Point mutations in an antibody Fv designed against a Bradyrhizobium DNA methyltransferase

A tryptophan, with a phenylalanine one helical turn before it and a glutamate one turn after, is the most distinctive residue of the site examined here. The site is helical and mixes hydrophobic side chains with asparagines and several acids. It belongs to the target, an adenine-specific, site-specific DNA methyltransferase from Bradyrhizobium, of which the sequence may be a single domain. The binder is an antibody Fv. All structures and binding outcomes are computed, not measured.

Target sequence: MTNTDLIEQSFAIAWSVLERTGELGEPNWSANFLLDEIIERFRCGERRRLVLSNYAIDAYRRQPIKLVS

Starting design: VH: QVQLQQSGAELVKPGASVKLSCTPSGFSLTDVYMQWVKQRPEQGLEWIGRIYPKYGDTKYDPKFQGKATITADTSSNTAYLQLSSLTSEDTAVYYCASGDIKEGNNYAFAYWGQGTTVTVSS VL: DIEMTQSPSSLGVSVGEKVTMSCKSSQNLRSSRKKSNRLAWYQQKPGQSPKLLIYWEFLQASGVPDRFTGTGSGTDFTLTISSVKAEDLAVYYCQQGTDYSSTFGAGTKLELK

A model of the two together, with the target as the first chain:
């Protein structure tokens, strides 16, 4: 699995979880936020897909107000 | 496999308008940002703008405001670029391009159409 | 408005050489709320559509050979080809994708001697 595949799959898991629970705000902001969190953790050495996705989900849920537009 | 099929070449007169189309195959237009890029002969790439067809929002490079209009028709799974008041400076190849937002690619152009040549000639 | 400046405009190389080319943004592509650079590199061979090589500064797109790598720091970004092959004759473009807009650099033309 390539690094790109890992990043994309981690994002897809985080996106799907937040979408199913109705937690996603504005899609562009949400995608950018989740990707920034995943890539940051990846650059710090994390290579486990579910750890990356859970990190991004947890970070997203800590946002006090999610931008709508 | 993802492909972006663009409409055929256009030979048009100055002052006219043209409407170019781009149809993805293999997935829905609502899953992508659809981008448009201009490349004049022997020149570099210029970003025109993009549409997110799921919500219909657009953004344009300031150079193309008033020149370009980007639309999408989700029922036909087709995006469009309309160019108005054509001049010789509009002679170029026009590409559509996209990434898949669900794959975390909302800015990079992973998929490109074959390009549509527009020639503006008297 | 973010400007992307590529250098050199053209570069002549021999097969097997290591090649670097530069892309500089007029402003930081990260803000206090953005942690990663939305910077991509494209290859365009004569008569073809551009092909995505690198995105997120360093991630290789699907099917891209390992010899292509991207690095960056601040406003300065580099595409490296570790050992040039004849099929690498192309123009290379960088692109920023910050704030749902895009800017391309003017390109670096790679020519084989």
């Amino acid at each position: 699995m390539t690094n790109t595949d890992l990043i994309e799959q981690s994002f897809a898991i985080a996106w799907s979880v937040l979408e199913r629970t109705g937690e996603l705000g504005e899609p562009n902001w949400s995608a950018n936020f989740l990707l920034d969190e995943i890539i940051e953790r990846f650059r710090c050495g994390e290579r486990r897909r579910l750890v990356l996705s859970n990190y991004a989900i947890d970070a997203y849920r800590r946002q006090p107000i999610k931008l709508v537009s | 496999q993802v492909q972006l099929q663009q409409s055929g070449a256009e030979l048009v007169k100055p002052g006219a308008s043209v409407k170019l189309s781009c149809t993805p195959s293999g997935f829905s237009l609502t899953d992508v940002y659809m981008q448009w890029v201009k490349q004049r002969p022997e020149q570099g790439l210029e970003w025109i703008g993009r549409i997110y067809p799921k919500y219909g929002d657009t953004k344009y490079d300031p150079k193309f405001q008033g020149k370009a209009t980007i639309t999408a028709d989700t029922s036909s799974n087709t995006a469009y670029l309309q160019l108005s008041s054509l001049t010789s400076e509009d002679t170029a190849v026009y590409y559509c391009a996209s990434g898949d937002i669900k794959e975390g690619n909302n800015y990079a152009f992973a998929y490109w159409g074959q390009g549509t040549t527009v020639t503006v000639s008297s | 408005d973010i400007e992307m400046t590529q250098s050199p405009s053209s570069l002549g190389v021999s097969v097997g050489e290591k090649v670097t080319m530069s892309c500089k943004s007029s402003q930081n592509l990260r803000s206090s709320r953005k942690k990663s650079n939305r910077l991509a590199w494209y290859q365009q061979k004569p008569g073809q559509s551009p092909k995505l090589l690198i995105y997120w500064e360093f991630l290789q797109a699907s099917g891209v050979p390992d010899r292509f790598t991207g690095t960056g720091s601040g406003t300065d970004f580099t595409l490296t080809i570790s050992s040039v092959k004849a099929e690498d004759l192309a123009v290379y473009y960088c692109q920023q994708g910050t704030d749902y807009s895009s800017t391309f650099g003017a390109g670096t033309k790679l020519e084989l001697k």

Numbering is sequential along each chain and follows no antibody scheme. Binder residues are labelled heavy or light, and all others belong to the target. At the start, light CDR-L1 faces the acidic target residues D36, E37 and E40, while CDR-L2 extends from T4 and I7 across L35, I39 and F42 to R43. Heavy Y33, heavy N106 and light Y100 meet target N28 or N32. Each mutant is made from, and compared with, the running best, which is initially the starting design.

Light S36→F replaces a small CDR-L1 residue that rests against target I39. The predicted binding outcome, with the running best as the point of comparison, is a loss. The mutant cannot be placed on the target with confidence, so its contacts are unknown. A phenyl ring may be too bulky for a position so close to the target surface. The serine stays.

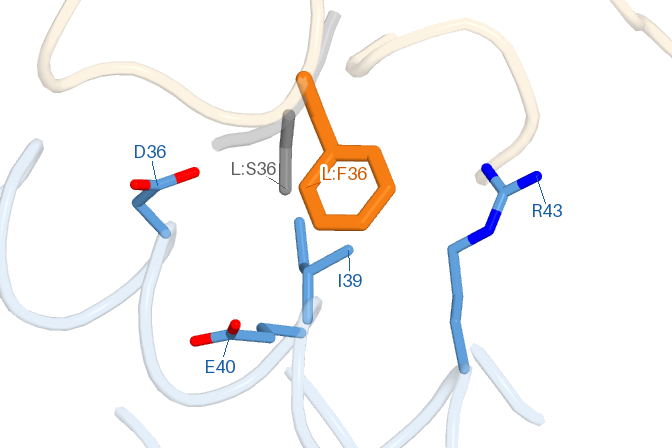
Light S36→F with target D36, I39, E40 and R43, the old side chain in gray, the new one in orange and the target residues in blue. Only one of the repeated predictions is pictured each time, with dashes for its possible hydrogen bonds; some don't hold up in repeat predictions, and the text doesn't count them.

Light L59→M alters the CDR-L2 leucine that lies against target I7. Should it be adopted, the target is expected to be held more weakly. No reliable arrangement of the complex emerges. Methionine is also hydrophobic, so the compact, branched shape of leucine may be what suits this spot. The mutation is dropped.

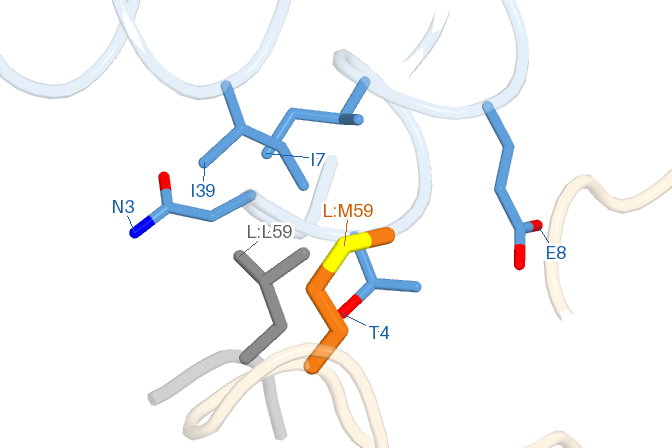
Light L59→M with target N3, T4, I7, E8 and I39.

Light L59→F puts an aromatic ring in place of the same leucine and its contact with target I7. This change is predicted to weaken binding. The placement is again uncertain, but together the two substitutions suggest that hydrophobicity alone is insufficient here. Leucine is retained.

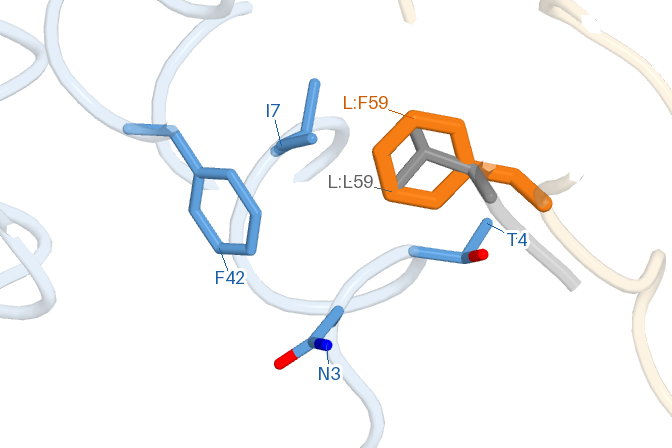
Light L59→F with target N3, T4, I7 and F42.

Light F58→V shrinks the neighbouring CDR-L2 residue, whose ring lies across target I39, F42 and R43. The variant is predicted to bind far less tightly than the running best. It yields no dependable model of the complex. Valine is probably too short to cover a patch that spans a turn of helix, and the phenylalanine is kept.

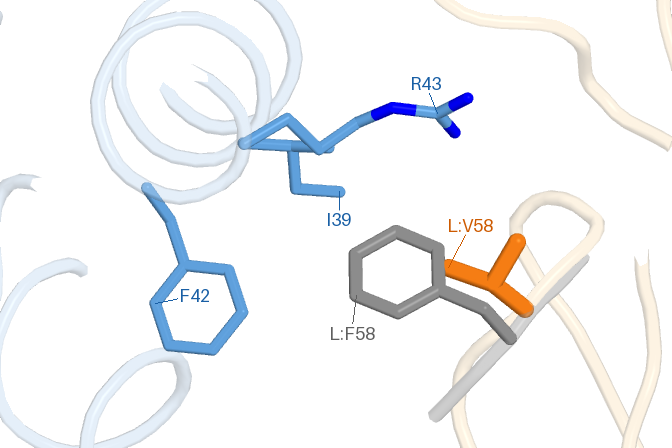
Light F58→V with target I39, F42 and R43.

Light W56→M exchanges the CDR-L2 tryptophan that contacts target L35 and I39. Against the running best, the computed outcome is a gain. Methionine reaches both of the same residues, and heavy K102 now settles against target W15. A slim, flexible side chain plausibly fits these aliphatic partners better than a rigid indole and lets the rest of the Fv sit more comfortably. This mutant becomes the running best.

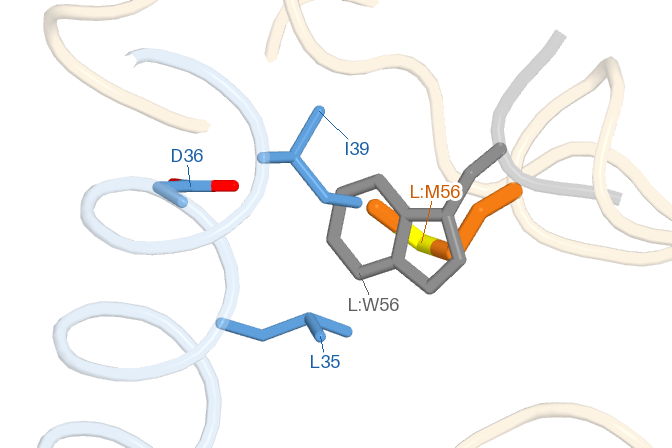
Light W56→M with target L35, D36 and I39.

Light S32→K adds a positive charge at a CDR-L1 position that has no persistent contact with the target. With it, the target is expected to be held about equally tightly. The lysine finds no lasting partner either, although a hydrogen bond appears between heavy N106 and target N28. An extra charge seems to offer little when it does not pair with an acid. The running best is unchanged.

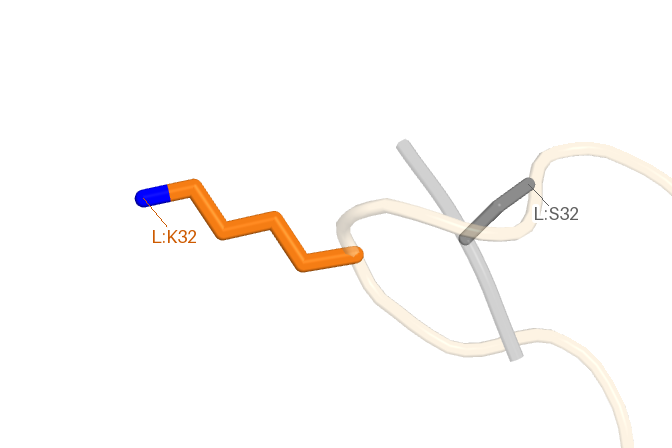
Light S32→K, with the old binder superposed on the new pose and no target residue near enough to be drawn.

Heavy I101→V removes a methyl group from a CDR-H3 residue that touches target W15, P27 and A31. In the prediction, this leaves binding roughly as it is. Valine gives up those contacts and only grazes target F11. The contacts do not explain why losing that packing costs so little. With no advantage shown, isoleucine remains.

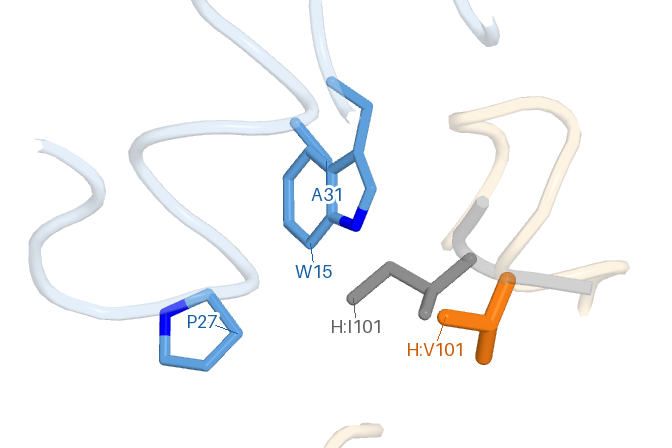
Heavy I101→V with target W15, P27 and A31.

Light F58→L substitutes a larger aliphatic residue than valine for the ring that covers target I39, F42 and R43. This variant is predicted to bind much less tightly than the running best. Its position on the target is not resolved with confidence. Since neither valine nor leucine serves, the broad, flat face of the ring is likely to matter, as it can lie against both hydrophobic residues and the stem of the arginine. The mutation is discarded.

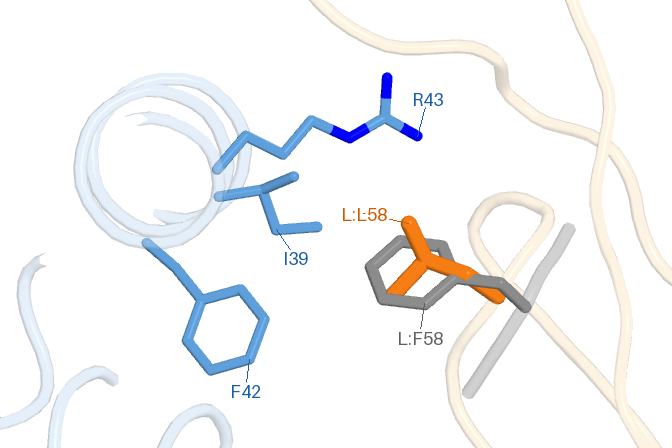
Light F58→L with target I39, F42 and R43.

Light M56→F places a ring where methionine meets target L35 and I39. Relative to the running best, the modelled outcome is a loss. Phenylalanine touches the same pair, but light R33 loses its packing against target F33. As with the original tryptophan, a stiff aromatic group may reach these residues only at some cost to the fit nearby. Methionine is kept.

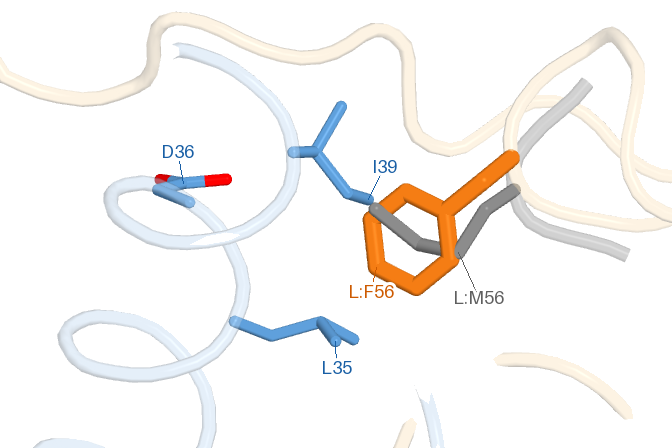
Light M56→F with target L35, D36 and I39.

Heavy Y52→V shortens a CDR-H2 residue whose ring rests on target P27. If it is adopted, the target is expected to be held more tightly. Valine itself makes no stable contact, but heavy K54 forms a salt bridge with target E19 and heavy D57 a hydrogen bond with target N28. Meanwhile heavy Y33 loses its hydrogen bond and packing with N28, and heavy I101 leaves target A31. Removing the ring probably lets CDR-H2 shift so that its charged residues reach partners. The mutant, which also carries light M56, becomes the running best.

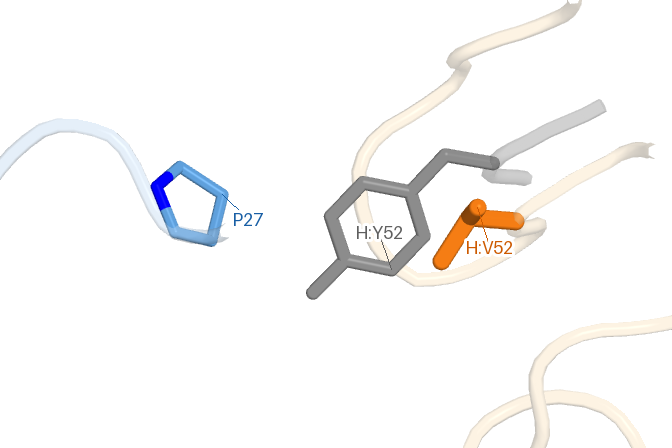
Heavy Y52→V with target P27.

Heavy G104→Y introduces a large side chain at a CDR-H3 glycine that only brushes target F11 and L35. The mutation is predicted to weaken binding greatly. Tyrosine packs against target E8, F11 and L35 and hydrogen-bonds to E8. Heavy N106, light K35 and light F58 also gain contacts, with target N28, the D36 backbone region and I7 respectively. However, CDR-H2 loses the links from heavy K54 to E19, heavy Y55 to P27 and heavy D57 to N28. The ring may act as a wedge that lifts that loop away, or the backbone may need glycine's flexibility. Glycine stays.

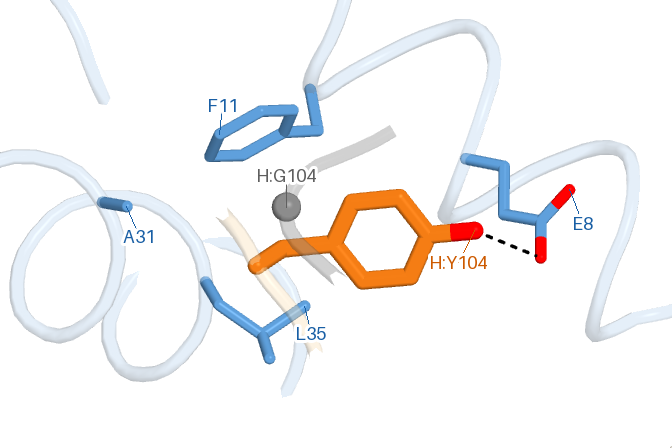
Heavy G104→Y with target E8, F11, A31 and L35.

Heavy Y55→K replaces another CDR-H2 tyrosine lying against target P27. The resulting variant is predicted to bind less tightly than the running best. Lysine holds no lasting contact, heavy K54 and heavy D57 lose their bonds to target E19 and N28, and heavy I101 leaves target W15. Heavy Y33 and heavy N106 pick up contacts with N28, apparently without compensating. Aromatic rings pack well on proline, and this one may steady the loop. The tyrosine is retained.

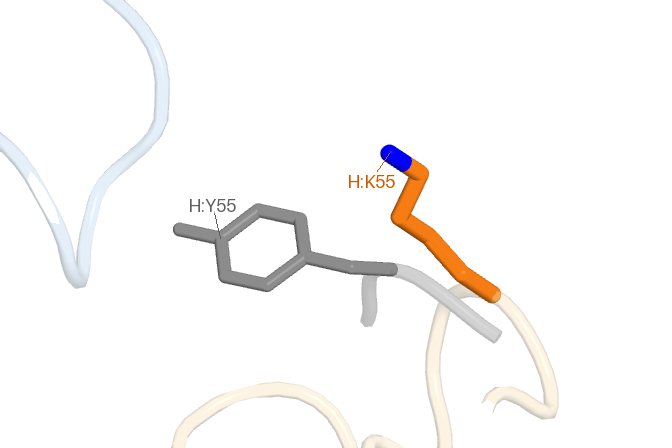
Heavy Y55→K, with the old binder superposed on the new pose and no target residue near enough to be drawn.

Light M56→W restores the starting residue, now alongside heavy V52, where methionine contacts target L35 and I39. Compared with the running best, the predicted outcome is a large loss. Tryptophan touches both residues and target D36 as well, so wider contact brings no benefit. The indole may crowd an aspartate that CDR-L1 also uses. Methionine, now favoured over both aromatic residues tried, remains.

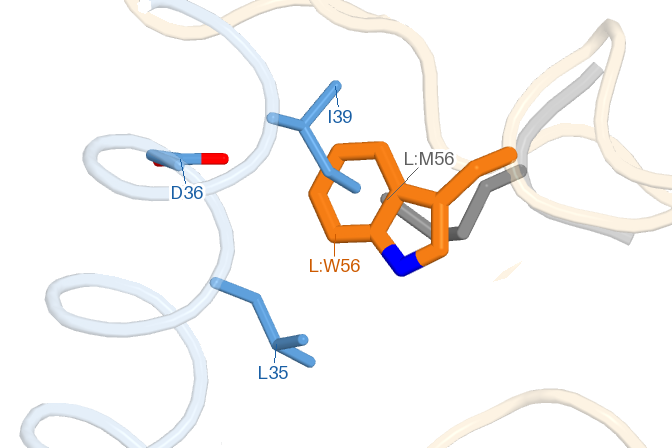
Light M56→W with target L35, D36 and I39.

Light R38→K changes a CDR-L1 arginine that packs against target N32, hydrogen-bonds to its side chain and backbone, and forms a salt bridge with target D36. Were it adopted, the target would be expected to be held more weakly. Lysine keeps only a hydrogen bond to N32. The charge is the same, so the difference probably lies in the longer reach and multiple donors of the guanidinium group, which can engage both residues at once. Arginine is kept.

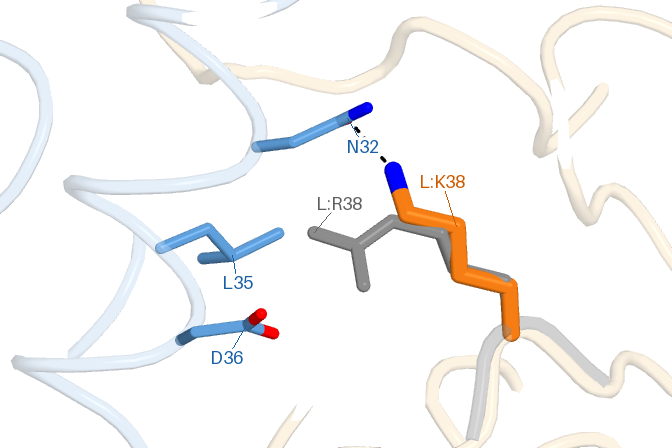
Light R38→K with target N32, L35 and D36.

Light Y100→I replaces the CDR-L3 tyrosine that lies against target N28. This substitution sharply weakens predicted binding. Isoleucine does not stay in contact with the target, and light R33 loses its salt bridge to target E37. A short side chain branched next to the backbone probably cannot reach across the gap. The mutation is not carried forward.

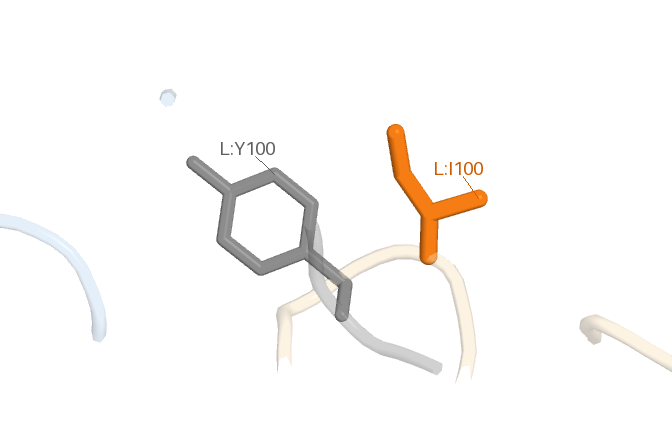
Light Y100→I, with the old binder superposed on the new pose and no target residue near enough to be drawn.

Light Y100→H offers a smaller, more polar ring in place of the tyrosine on target N28. The variant is predicted to bind far less tightly than the running best. Histidine makes no sustained contact, and light R38 no longer packs against target N32. A ring alone therefore seems insufficient, and the size or nonpolar surface of tyrosine may be needed. Tyrosine stays.

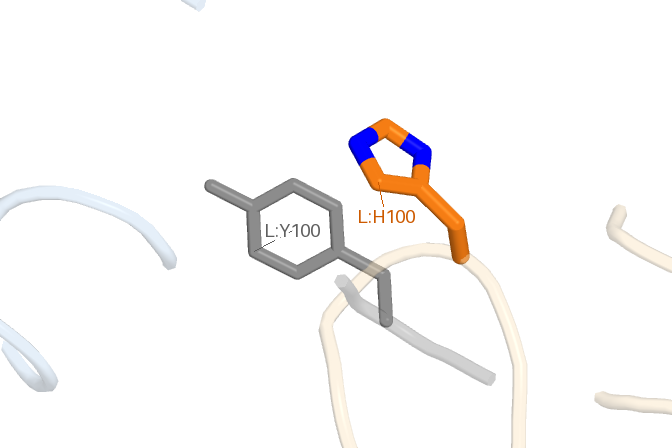
Light Y100→H, with the old binder superposed on the new pose and no target residue near enough to be drawn.

Light L59→F recurs in the background of light M56 and heavy V52, where the leucine touches target T4 as well as I7. Set against the running best, the computed outcome is a large loss. No trustworthy bound arrangement is found. The result agrees with the earlier mutants at this position in suggesting a fit specific to leucine's shape, and leucine is retained.

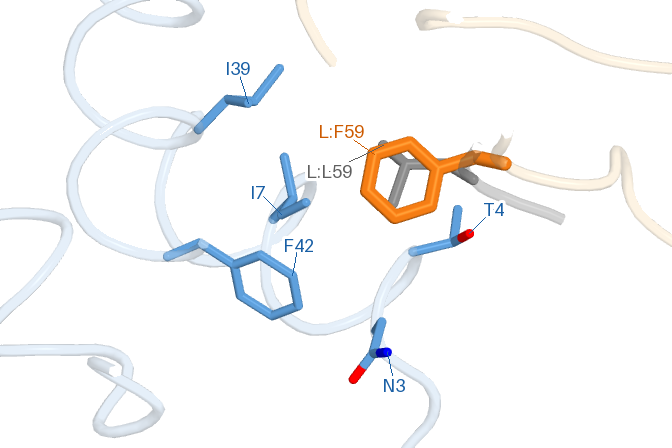
Light L59→F with target N3, T4, I7, I39 and F42.

Light Y100→L puts a leucine in place of the ring that contacts target N28. Should it be adopted, the target is predicted to be held more weakly. Leucine does pack against N28, and heavy Y33 joins it there, but the hydrogen bonds from heavy D57 to N28 and from light S36 to target D36 disappear. Keeping the N28 contact may be why leucine costs less than isoleucine or histidine, though it still falls short of tyrosine. The running best stands.

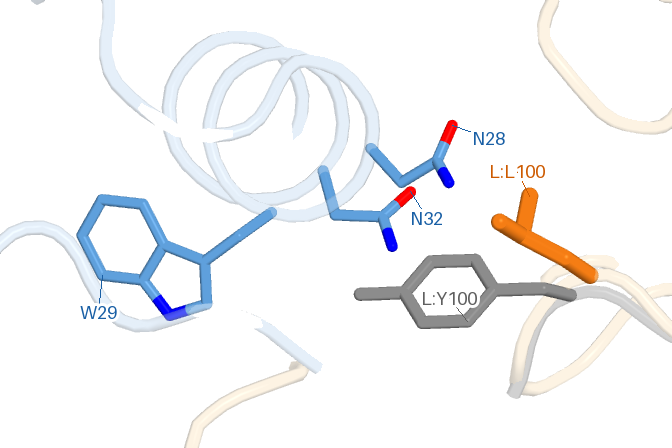
Light Y100→L with target N28, W29 and N32.

The best design overall carries light W56→M and heavy Y52→V. Its predicted binding is far better than that of the starting design, and its modelled interface is of moderate confidence.

Final design: VH: QVQLQQSGAELVKPGASVKLSCTPSGFSLTDVYMQWVKQRPEQGLEWIGRIVPKYGDTKYDPKFQGKATITADTSSNTAYLQLSSLTSEDTAVYYCASGDIKEGNNYAFAYWGQGTTVTVSS VL: DIEMTQSPSSLGVSVGEKVTMSCKSSQNLRSSRKKSNRLAWYQQKPGQSPKLLIYMEFLQASGVPDRFTGTGSGTDFTLTISSVKAEDLAVYYCQQGTDYSSTFGAGTKLELK

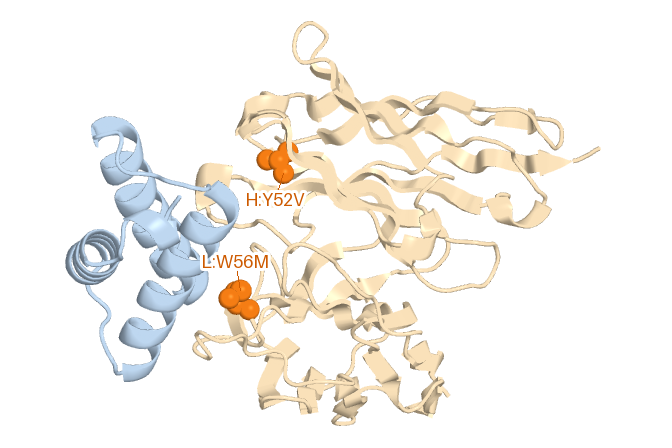
The whole final complex, with the target in pale blue, the binder in pale orange and the side chains that differ from the start as orange spheres.

On this target, the predictions favour closely matched hydrophobic side chains in CDR-L2: flexible methionine at light 56 against target L35 and I39, a phenyl ring at light 58 over I39, F42 and R43, and leucine at light 59 against T4 and I7. They also favour arginine at light 38 to span target N32 and D36, tyrosine at light 100 against N28, and tyrosine at heavy 55 against P27. A small residue at heavy 52 is preferred, probably because it lets heavy K54 and heavy D57 reach target E19 and N28. In the model, light R33 and light K35 pair with the acidic stretch of D36, E37 and E40, and light E57 with R43, although none of these binder residues is tested by mutation.

The predictions argue against aromatic bulk at light 36, light 56, light 59 and heavy 104, against smaller replacements for the rings at light 58 and light 100, and against lysine at light 38 or heavy 55. Light 32 and heavy 101 tolerate the changes tried without benefit. Added contacts do not by themselves improve predicted binding, and both favourable mutations make a side chain smaller while contacts form elsewhere in the interface.